A leucine on the exposed edge of a β-sheet marks the middle of this site, offering a binder both a nonpolar side chain to lean on and a backbone to pair with. It belongs to a PH domain-containing protein from Thermoactinomycetaceae, and the binder is a nanobody, numbered here sequentially along its chain. All structures are models, and every effect on binding is a prediction from those models rather than a measurement.

Target: MPYSDFIRVKRMEGELLLSQKRNRLGCTLTTRELIFQKPHTSYQVMLSDTLGILPFQLNPTGSMQRWDETGITSPFTQNYYRISASRIFIINRNGRFEREATDLLIPLSDRFIHHLQQHTDLVSIPTS

Starting nanobody: EVQLVESGGGLVQAGGSLRLSCVASGILFVLIDMAWYRQPPGNERDWVATIKDDSTKYADSVKGRFTVSRDNAKNTLYLQMNSLEPEDTATYYCWDKFAGIWGQGTLVTVSS

The two are predicted to dock like this:
Amino acid sequence: MPYSDFIRVKRMEGELLLSQKRNRLGCTLTTRELIFQKPHTSYQVMLSDTLGILPFQLNPTGSMQRWDETGITSPFTQNYYRISASRIFIINRNGRFEREATDLLIPLSDRFIHHLQQHTDLVSIPTS
Amino acid sequence: EVQLVESGGGLVQAGGSLRLSCVASGILFVLIDMAWYRQPPGNERDWVATIKDDSTKYADSVKGRFTVSRDNAKNTLYLQMNSLEPEDTATYYCWDKFAGIWGQGTLVTVSS
Repeated sequence: MPYSDFIRVKRMEGELLLSQKRNRLGCTLTTRELIFQKPHTSYQVMLSDTLGILPFQLNPTGSMQRWDETGITSPFTQNYYRISASRIFIINRNGRFEREATDLLIPLSDRFIHHLQQHTDLVSIPTS
Repeated sequence: EVQLVESGGGLVQAGGSLRLSCVASGILFVLIDMAWYRQPPGNERDWVATIKDDSTKYADSVKGRFTVSRDNAKNTLYLQMNSLEPEDTATYYCWDKFAGIWGQGTLVTVSS
């Protein structure tokens, strides 16, 4: 995959379990890390720094754009997740920066969540 | 709790420039789908500009004068407004599609 717009993560640890690219977002799970990549910015989270991963519901009623927004039924079909972490690393052309006590909002595929569930106890999905 | 706070508004002469900021707190958005809207006095809220990660789109009335941008590390959305006109006078709001929330607004007044 061409990564000309993606910032490399040079300190990836652990064994690769899954790597996916969807809609300009790269999501990588190793036995030790979560890595999310988009053009010009990468996010690196150690699993040991991850406190939990929960489904996040979007609020589709906040749109005000008439013809740019296709109405109440947004074209977004992906499930979003809130990842709570005691720290994360943000990587861009200027360097690698730590942020503490940060929650991330990110869309994750069902396959990615399934692998997380197989290899960690971090995902909590309410059953109704 | 997720909040959006706009700043950078004020009084400016026609032909001048302002840069608005919108800082998001409570969560760091990995994917961006955000917009600026404005509400002129006594009128409805109008779309100004949208940013979706690496693409931008502008209302015809502001093309070439306004630029929307984002600093992902600071979780901050910007609107650079140049060549301001009295018709740009409005309260400017940032809006986030994923959280479905609006900021409180920042007033821009452009005098002749």

That leucine is the target's L105. In the starting model, CDR1 runs alongside its strand: binder L28 makes backbone hydrogen bonds with target D103 and L105, and binder V30 pairs with L105 too. CDR3 rests on target L58 and Y80, and the framework reaches the target loop around W67. All replacements below are in the binder.

I27→L/F29→L/I32→L/F98→S is predicted to be strongly deleterious. In the parent sequence, I27 lies against target R82 and D103 to L105, F29 covers target L105, I32 grazes target K38, and F98 sits on target L58 and Y80. The variant has no reliable binding mode. Serine gives up much nonpolar surface at 98, but the other replacements could share the blame.

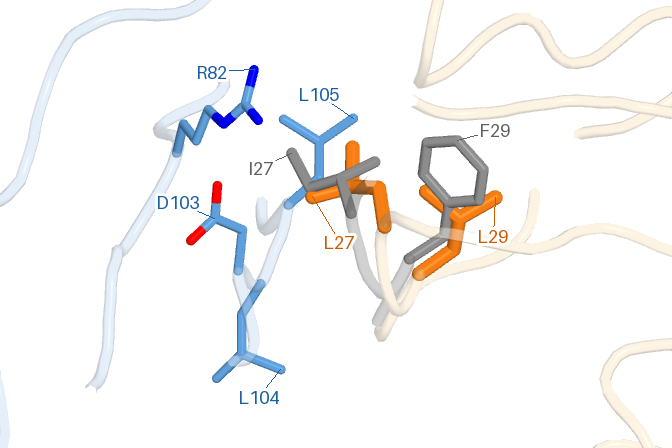
I27→L and F29→L near target R82, D103, L104 and L105, with old side chains gray, new ones orange and target residues blue. These views use one predicted model apiece and draw its polar contacts as dashes; the text counts only contacts that most of the models share.

L31→E is predicted to be deleterious. This CDR1 leucine touches target L25 and P107, and with glutamate there the model finds no convincing complex. A charge beside those nonpolar residues may be costly in this sequence context.

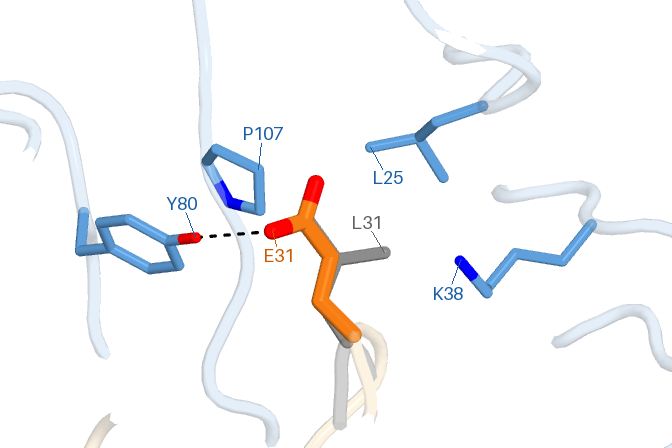
L31→E with target L25, K38, Y80 and P107.

For L31→I/D54→K/F98→V/A99→G, the prediction is strongly deleterious. The variant, which cannot be placed with confidence, removes the salt bridge from CDR2's D54 to target R24 and puts a like charge there. It also reshapes 31 and shrinks both CDR3 side chains, so several causes are plausible.

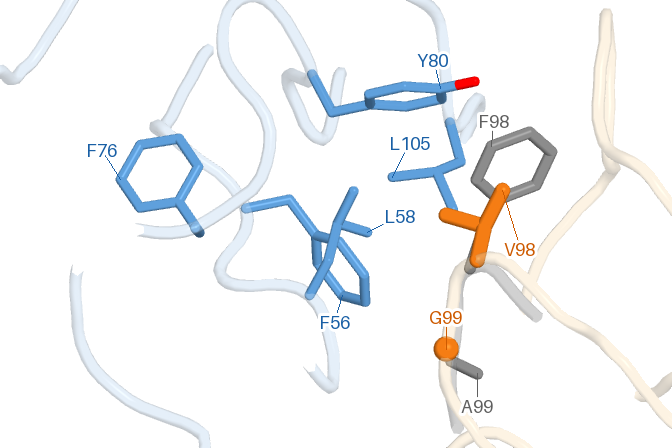
F98→V and A99→G with target F56, L58, F76, Y80 and L105.

I32→F/D53→Q/F98→N comes out as deleterious in the prediction. Binder I32 and D53 only brush target K38, whereas F98 has real partners in target L58 and Y80. The new geometry is uncertain, and a polar amide on that nonpolar patch is a likely, though unisolated, cause.

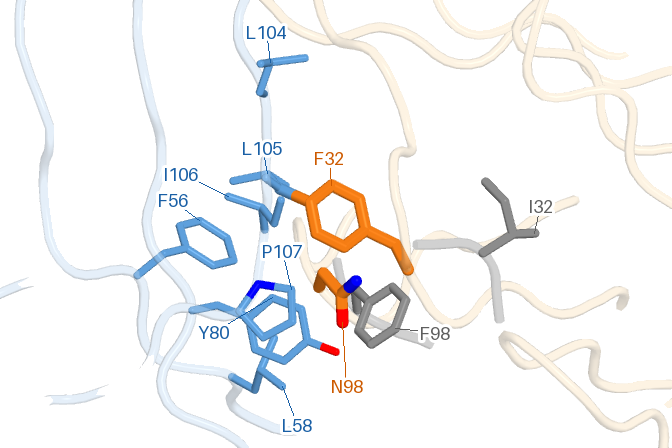
F98→N and I32→F near target L58, Y80, L105 and P107.

F29→E/T50→L/F98→L is predicted to be beneficial. E29 still lies on target L105, presumably through its methylene groups. In CDR2, L50 reaches target W67, where threonine had no lasting contact. L98 keeps target L58 and Y80, adds L105 and forms a backbone hydrogen bond with target N59, although binder V30 loses touch with target L104. The gain belongs to the three replacements together, and this variant becomes the parent sequence.

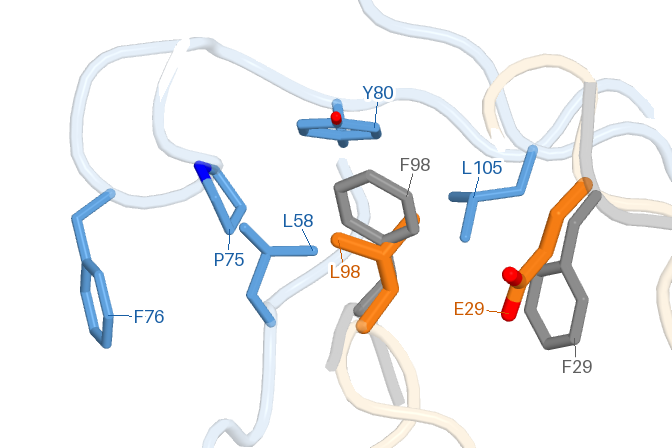
F98→L and F29→E with target L58, F76, Y80 and L105.

L28→S/K97→S/L98→N is predicted to be strongly deleterious. Binder L28 had nestled among target Y43, I90, T102 and L104, while K97 scarcely met the target. Small polar residues at both 28 and 98 probably leave too little buried surface, and no dependable complex emerges.

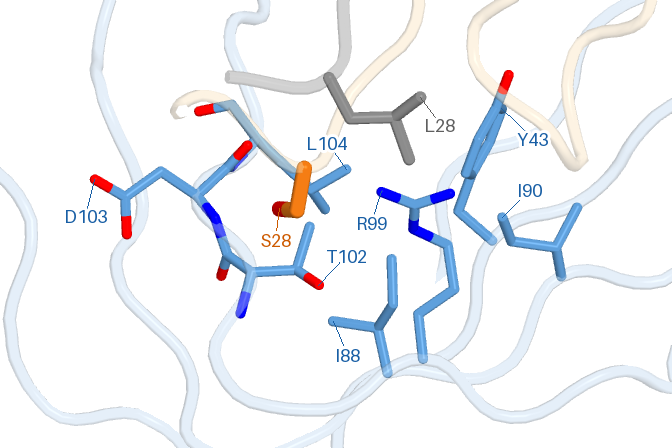
L28→S laid onto the parent's pose, near target Y43, I90, T102 and L104.

The predicted effect of L28→Q/I32→V/D54→G is neutral. Q28 preserves the backbone pairing and lies against target Y43, I88, I90 and L104, so this position can accept a polar group on a long enough side chain. V32 grazes target K38 as isoleucine did. G54 gives up the salt bridge to target R24, which appears dispensable, though added binder contacts with target R66, T70 and I72 may compensate. The parent sequence stays.

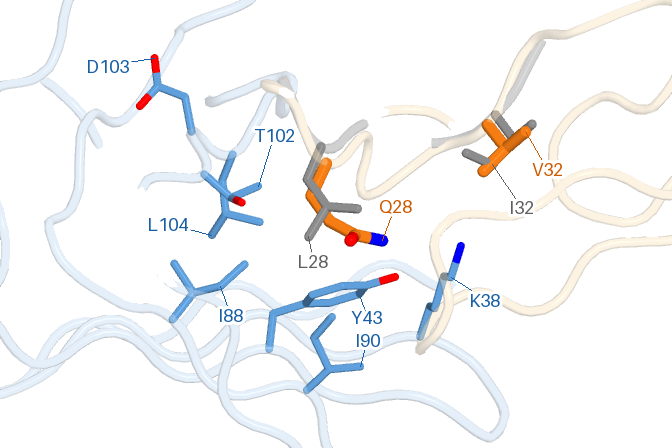
L28→Q and I32→V with target K38, Y43, I88, I90 and L104.

K97→Y is predicted to be neutral. The lysine in CDR3 only skims target N59 and P60, while the tyrosine settles against target W67, and the same extra contacts with target R66, T70 and I72 appear. These contacts do not explain why nothing is gained, and the lysine is kept.

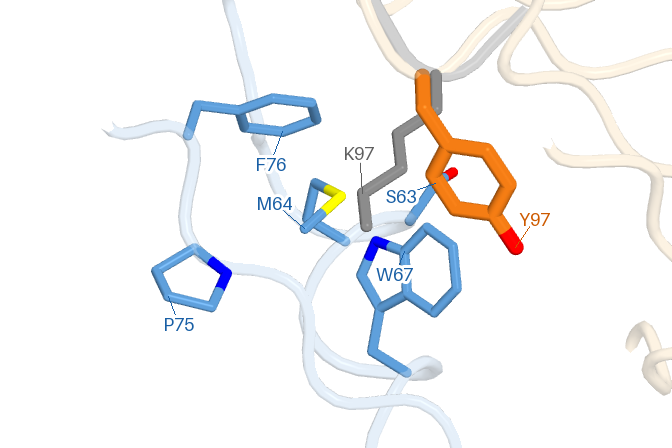
K97→Y with target M64, W67 and F76.

With L31→G/A35→Y/D53→E/S55→Y, the predicted effect is strongly deleterious. Of these positions only 31 had steady partners, target L25 and P107. Glycine removes that side chain and loosens CDR1, and tyrosine at 35 could crowd the nanobody's own structure, but the model is too uncertain to tell.

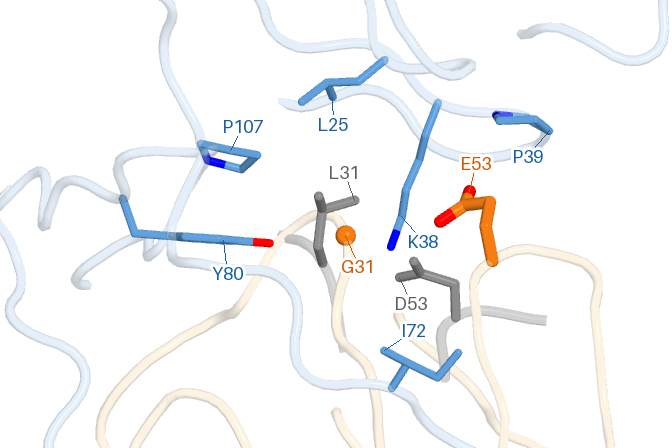
L31→G and D53→E near target L25, K38, Y80 and P107.

I27→N/L28→I/D53→N/A99→K is predicted to be strongly deleterious. Asparagine replaces the isoleucine that covered target R82, D103 and L105, right beside a change of shape at the strand-pairing position 28. The other two positions had little or no contact. Losing nonpolar surface at 27 is one possible cause, with no trustworthy complex to check it against.

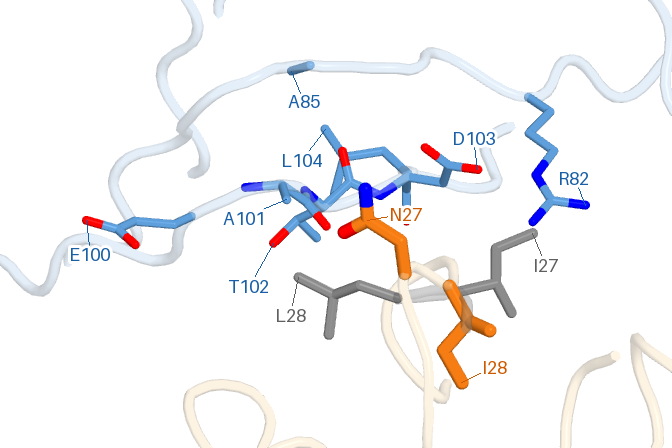
L28→I and I27→N laid onto the parent's pose, near target R82, T102, D103 and L104.

V30→T is predicted to be strongly deleterious. Binder V30 sits against target Y43 and I106, with its backbone hydrogen-bonded to target K38 and L105. Threonine has nearly the same shape and could make the same backbone bonds, yet the model no longer settles on a binding mode. The likely problem is burying a hydroxyl where a methyl group was.

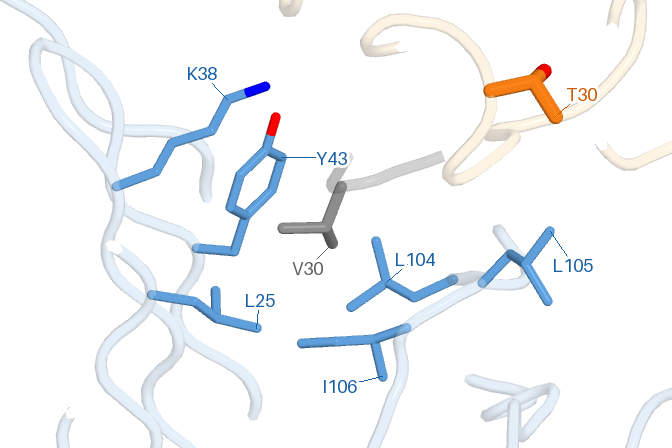
V30→T laid onto the parent's pose, with target K38, Y43, L105 and I106.

For E29→W, the prediction is deleterious. The indole keeps target L105 and adds F56, and framework Y37 picks up target W67, but binder L98 loses its contact with L105. A large ring at 29 may compete with CDR3 for room over that leucine.

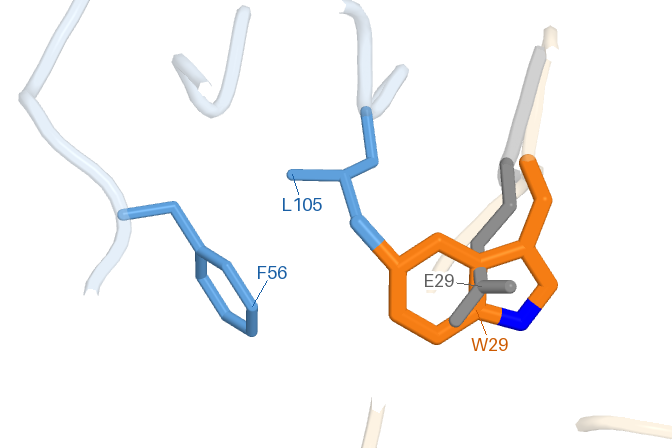
E29→W with target F56 and L105.

I27→Y/L31→I/I32→R is predicted to be strongly deleterious. It puts a bulky ring where I27 met the target strand, a β-branched residue by target L25 and P107, and a positive charge near target K38. Any of these could disturb CDR1, and the complex is too poorly defined to separate them.

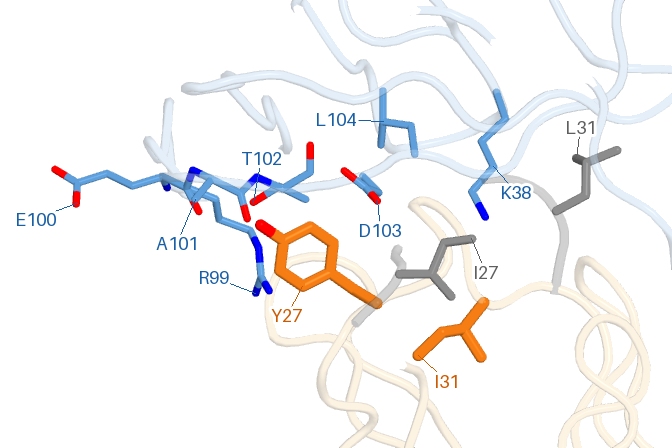
I27→Y and L31→I laid onto the parent's pose, near target K38, T102, D103 and L104.

G26→S/D53→A/W95→G/L98→F comes out as strongly deleterious in the prediction, with no reliable placement. The backbone of binder G26 had bonded to target R82, perhaps in a conformation that suits glycine. W95 hardly touched the target but may support CDR3, and F98 undoes the leucine that reached target L105. The effects cannot be untangled.

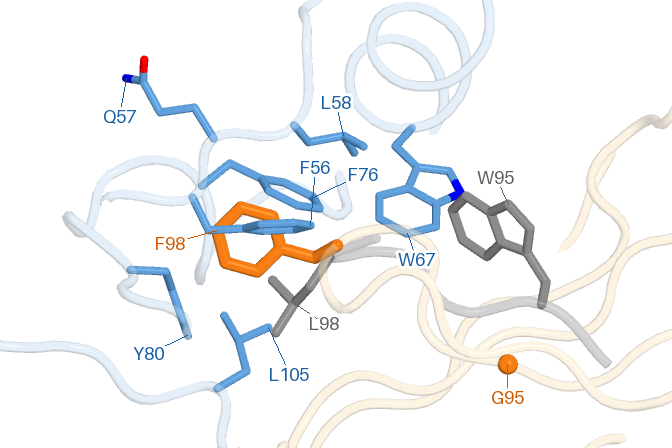
L98→F and W95→G near target L58, W67, Y80 and L105.

E29→Y/V30→T/K52→F is predicted to be strongly deleterious. Again the binding mode is unresolved, and threonine at 30 could account for that on its own. Little can be inferred about tyrosine over target L105 or about replacing CDR2's K52, which lay on target I72.

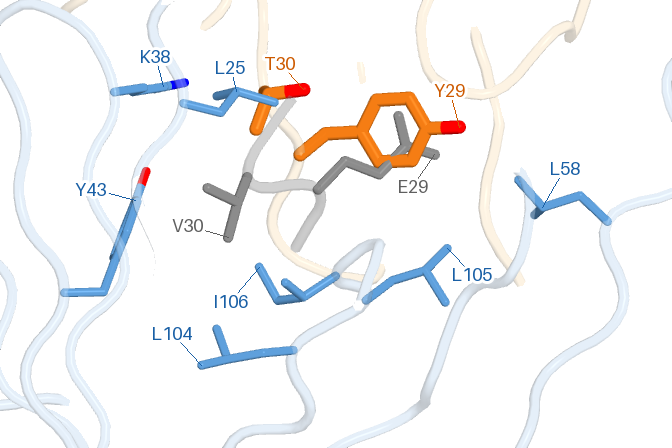
V30→T and E29→Y with target K38, Y43, L105 and I106.

The predicted effect of L28→K/E29→Y/S55→D/W95→R is strongly deleterious. Lysine brings a full charge into the recess by target Y43, I90 and L104, and tyrosine adds bulk over target L105. Positions 55 and 95 had little or no contact, although arginine at 95 might unsettle CDR3. No credible complex is available to decide among these.

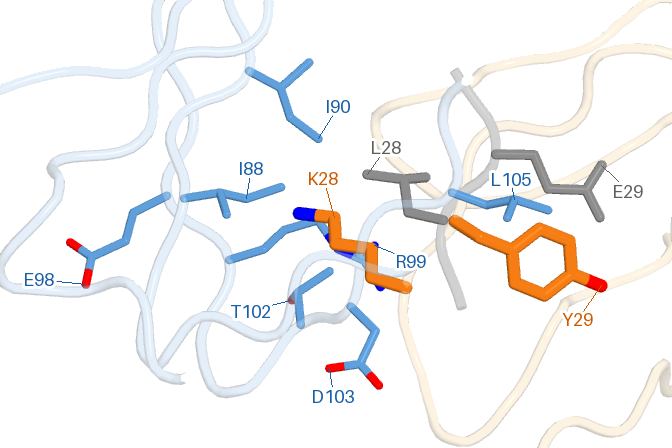
L28→K and E29→Y laid onto the parent's pose, near target I90, R99, D103 and L105.

L28→I/L31→E/D33→N/K52→E is predicted to be beneficial. I28 keeps the strand pairing and trades target I90 for R99, while E31 stays against target L25 and P107. N33 now meets target F76, as do binder K97 and L98, and E52 leaves target I72 to graze T73 and S74. Glutamate at 31 was unfavorable alone in the starting sequence, and isoleucine at 28 was part of an unfavorable set, so context evidently matters. Removing the nearby charge at 33 may help accommodate E31, but no variant isolates this. All four replacements enter the parent sequence.

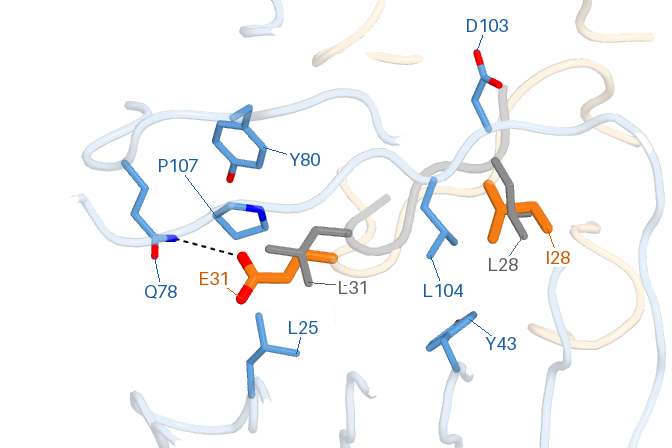
L28→I and L31→E with target L25, Y43, Y80, L104 and P107.

A99→L is predicted to be beneficial. Alanine at this CDR3 position only brushed target F56 and P60, whereas leucine lies properly against the F56 ring, probably burying more nonpolar surface. Binder V30 regains target L104, binder W47 and L50 reach target T70, and binder E31 loses target L25. The replacement is carried forward.

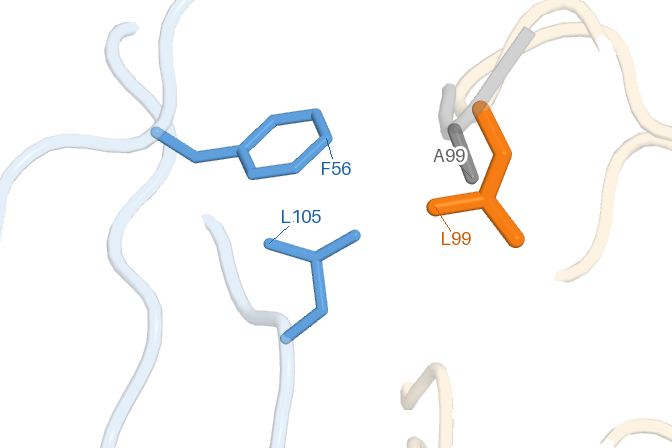
A99→L with target F56 and L105.

The best design therefore carries L28→I/F29→E/L31→E/D33→N/T50→L/K52→E/F98→L/A99→L. It is predicted to bind far better than the start, with a confidently modelled interface in which binder E31 hydrogen-bonds to target Y80 and binder D53 forms a salt bridge with target K38.

Final nanobody: EVQLVESGGGLVQAGGSLRLSCVASGIIEVEINMAWYRQPPGNERDWVALIEDDSTKYADSVKGRFTVSRDNAKNTLYLQMNSLEPEDTATYYCWDKLLGIWGQGTLVTVSS

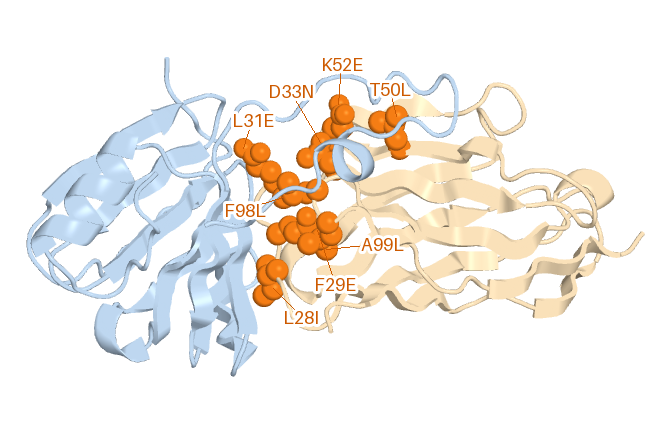
The whole final complex, with the target pale blue, the binder pale orange and side chains that differ from the start as orange spheres.

The predictions favor a binder that pairs its CDR1 backbone with target D103 and L105 through positions 28 and 30. The clearest side-chain preference is valine at 30, against target Y43, L104 and I106, where even threonine is disfavored. Position 28 accepts leucine, isoleucine or glutamine in suitable company, and isoleucine at 27 is worth keeping, although it was never changed alone. Glutamate suits 29 better than tryptophan, while its value at 31 depends on the rest of the sequence.

Around that strand, the models favor leucines: at 98 against target L58, F76, Y80 and L105, at 99 against target F56, and at 50 against target T70 and I72, with only 99 tested in isolation. They argue against polarity at 30, a bulky ring at 29 and, less firmly, small or polar residues at 98.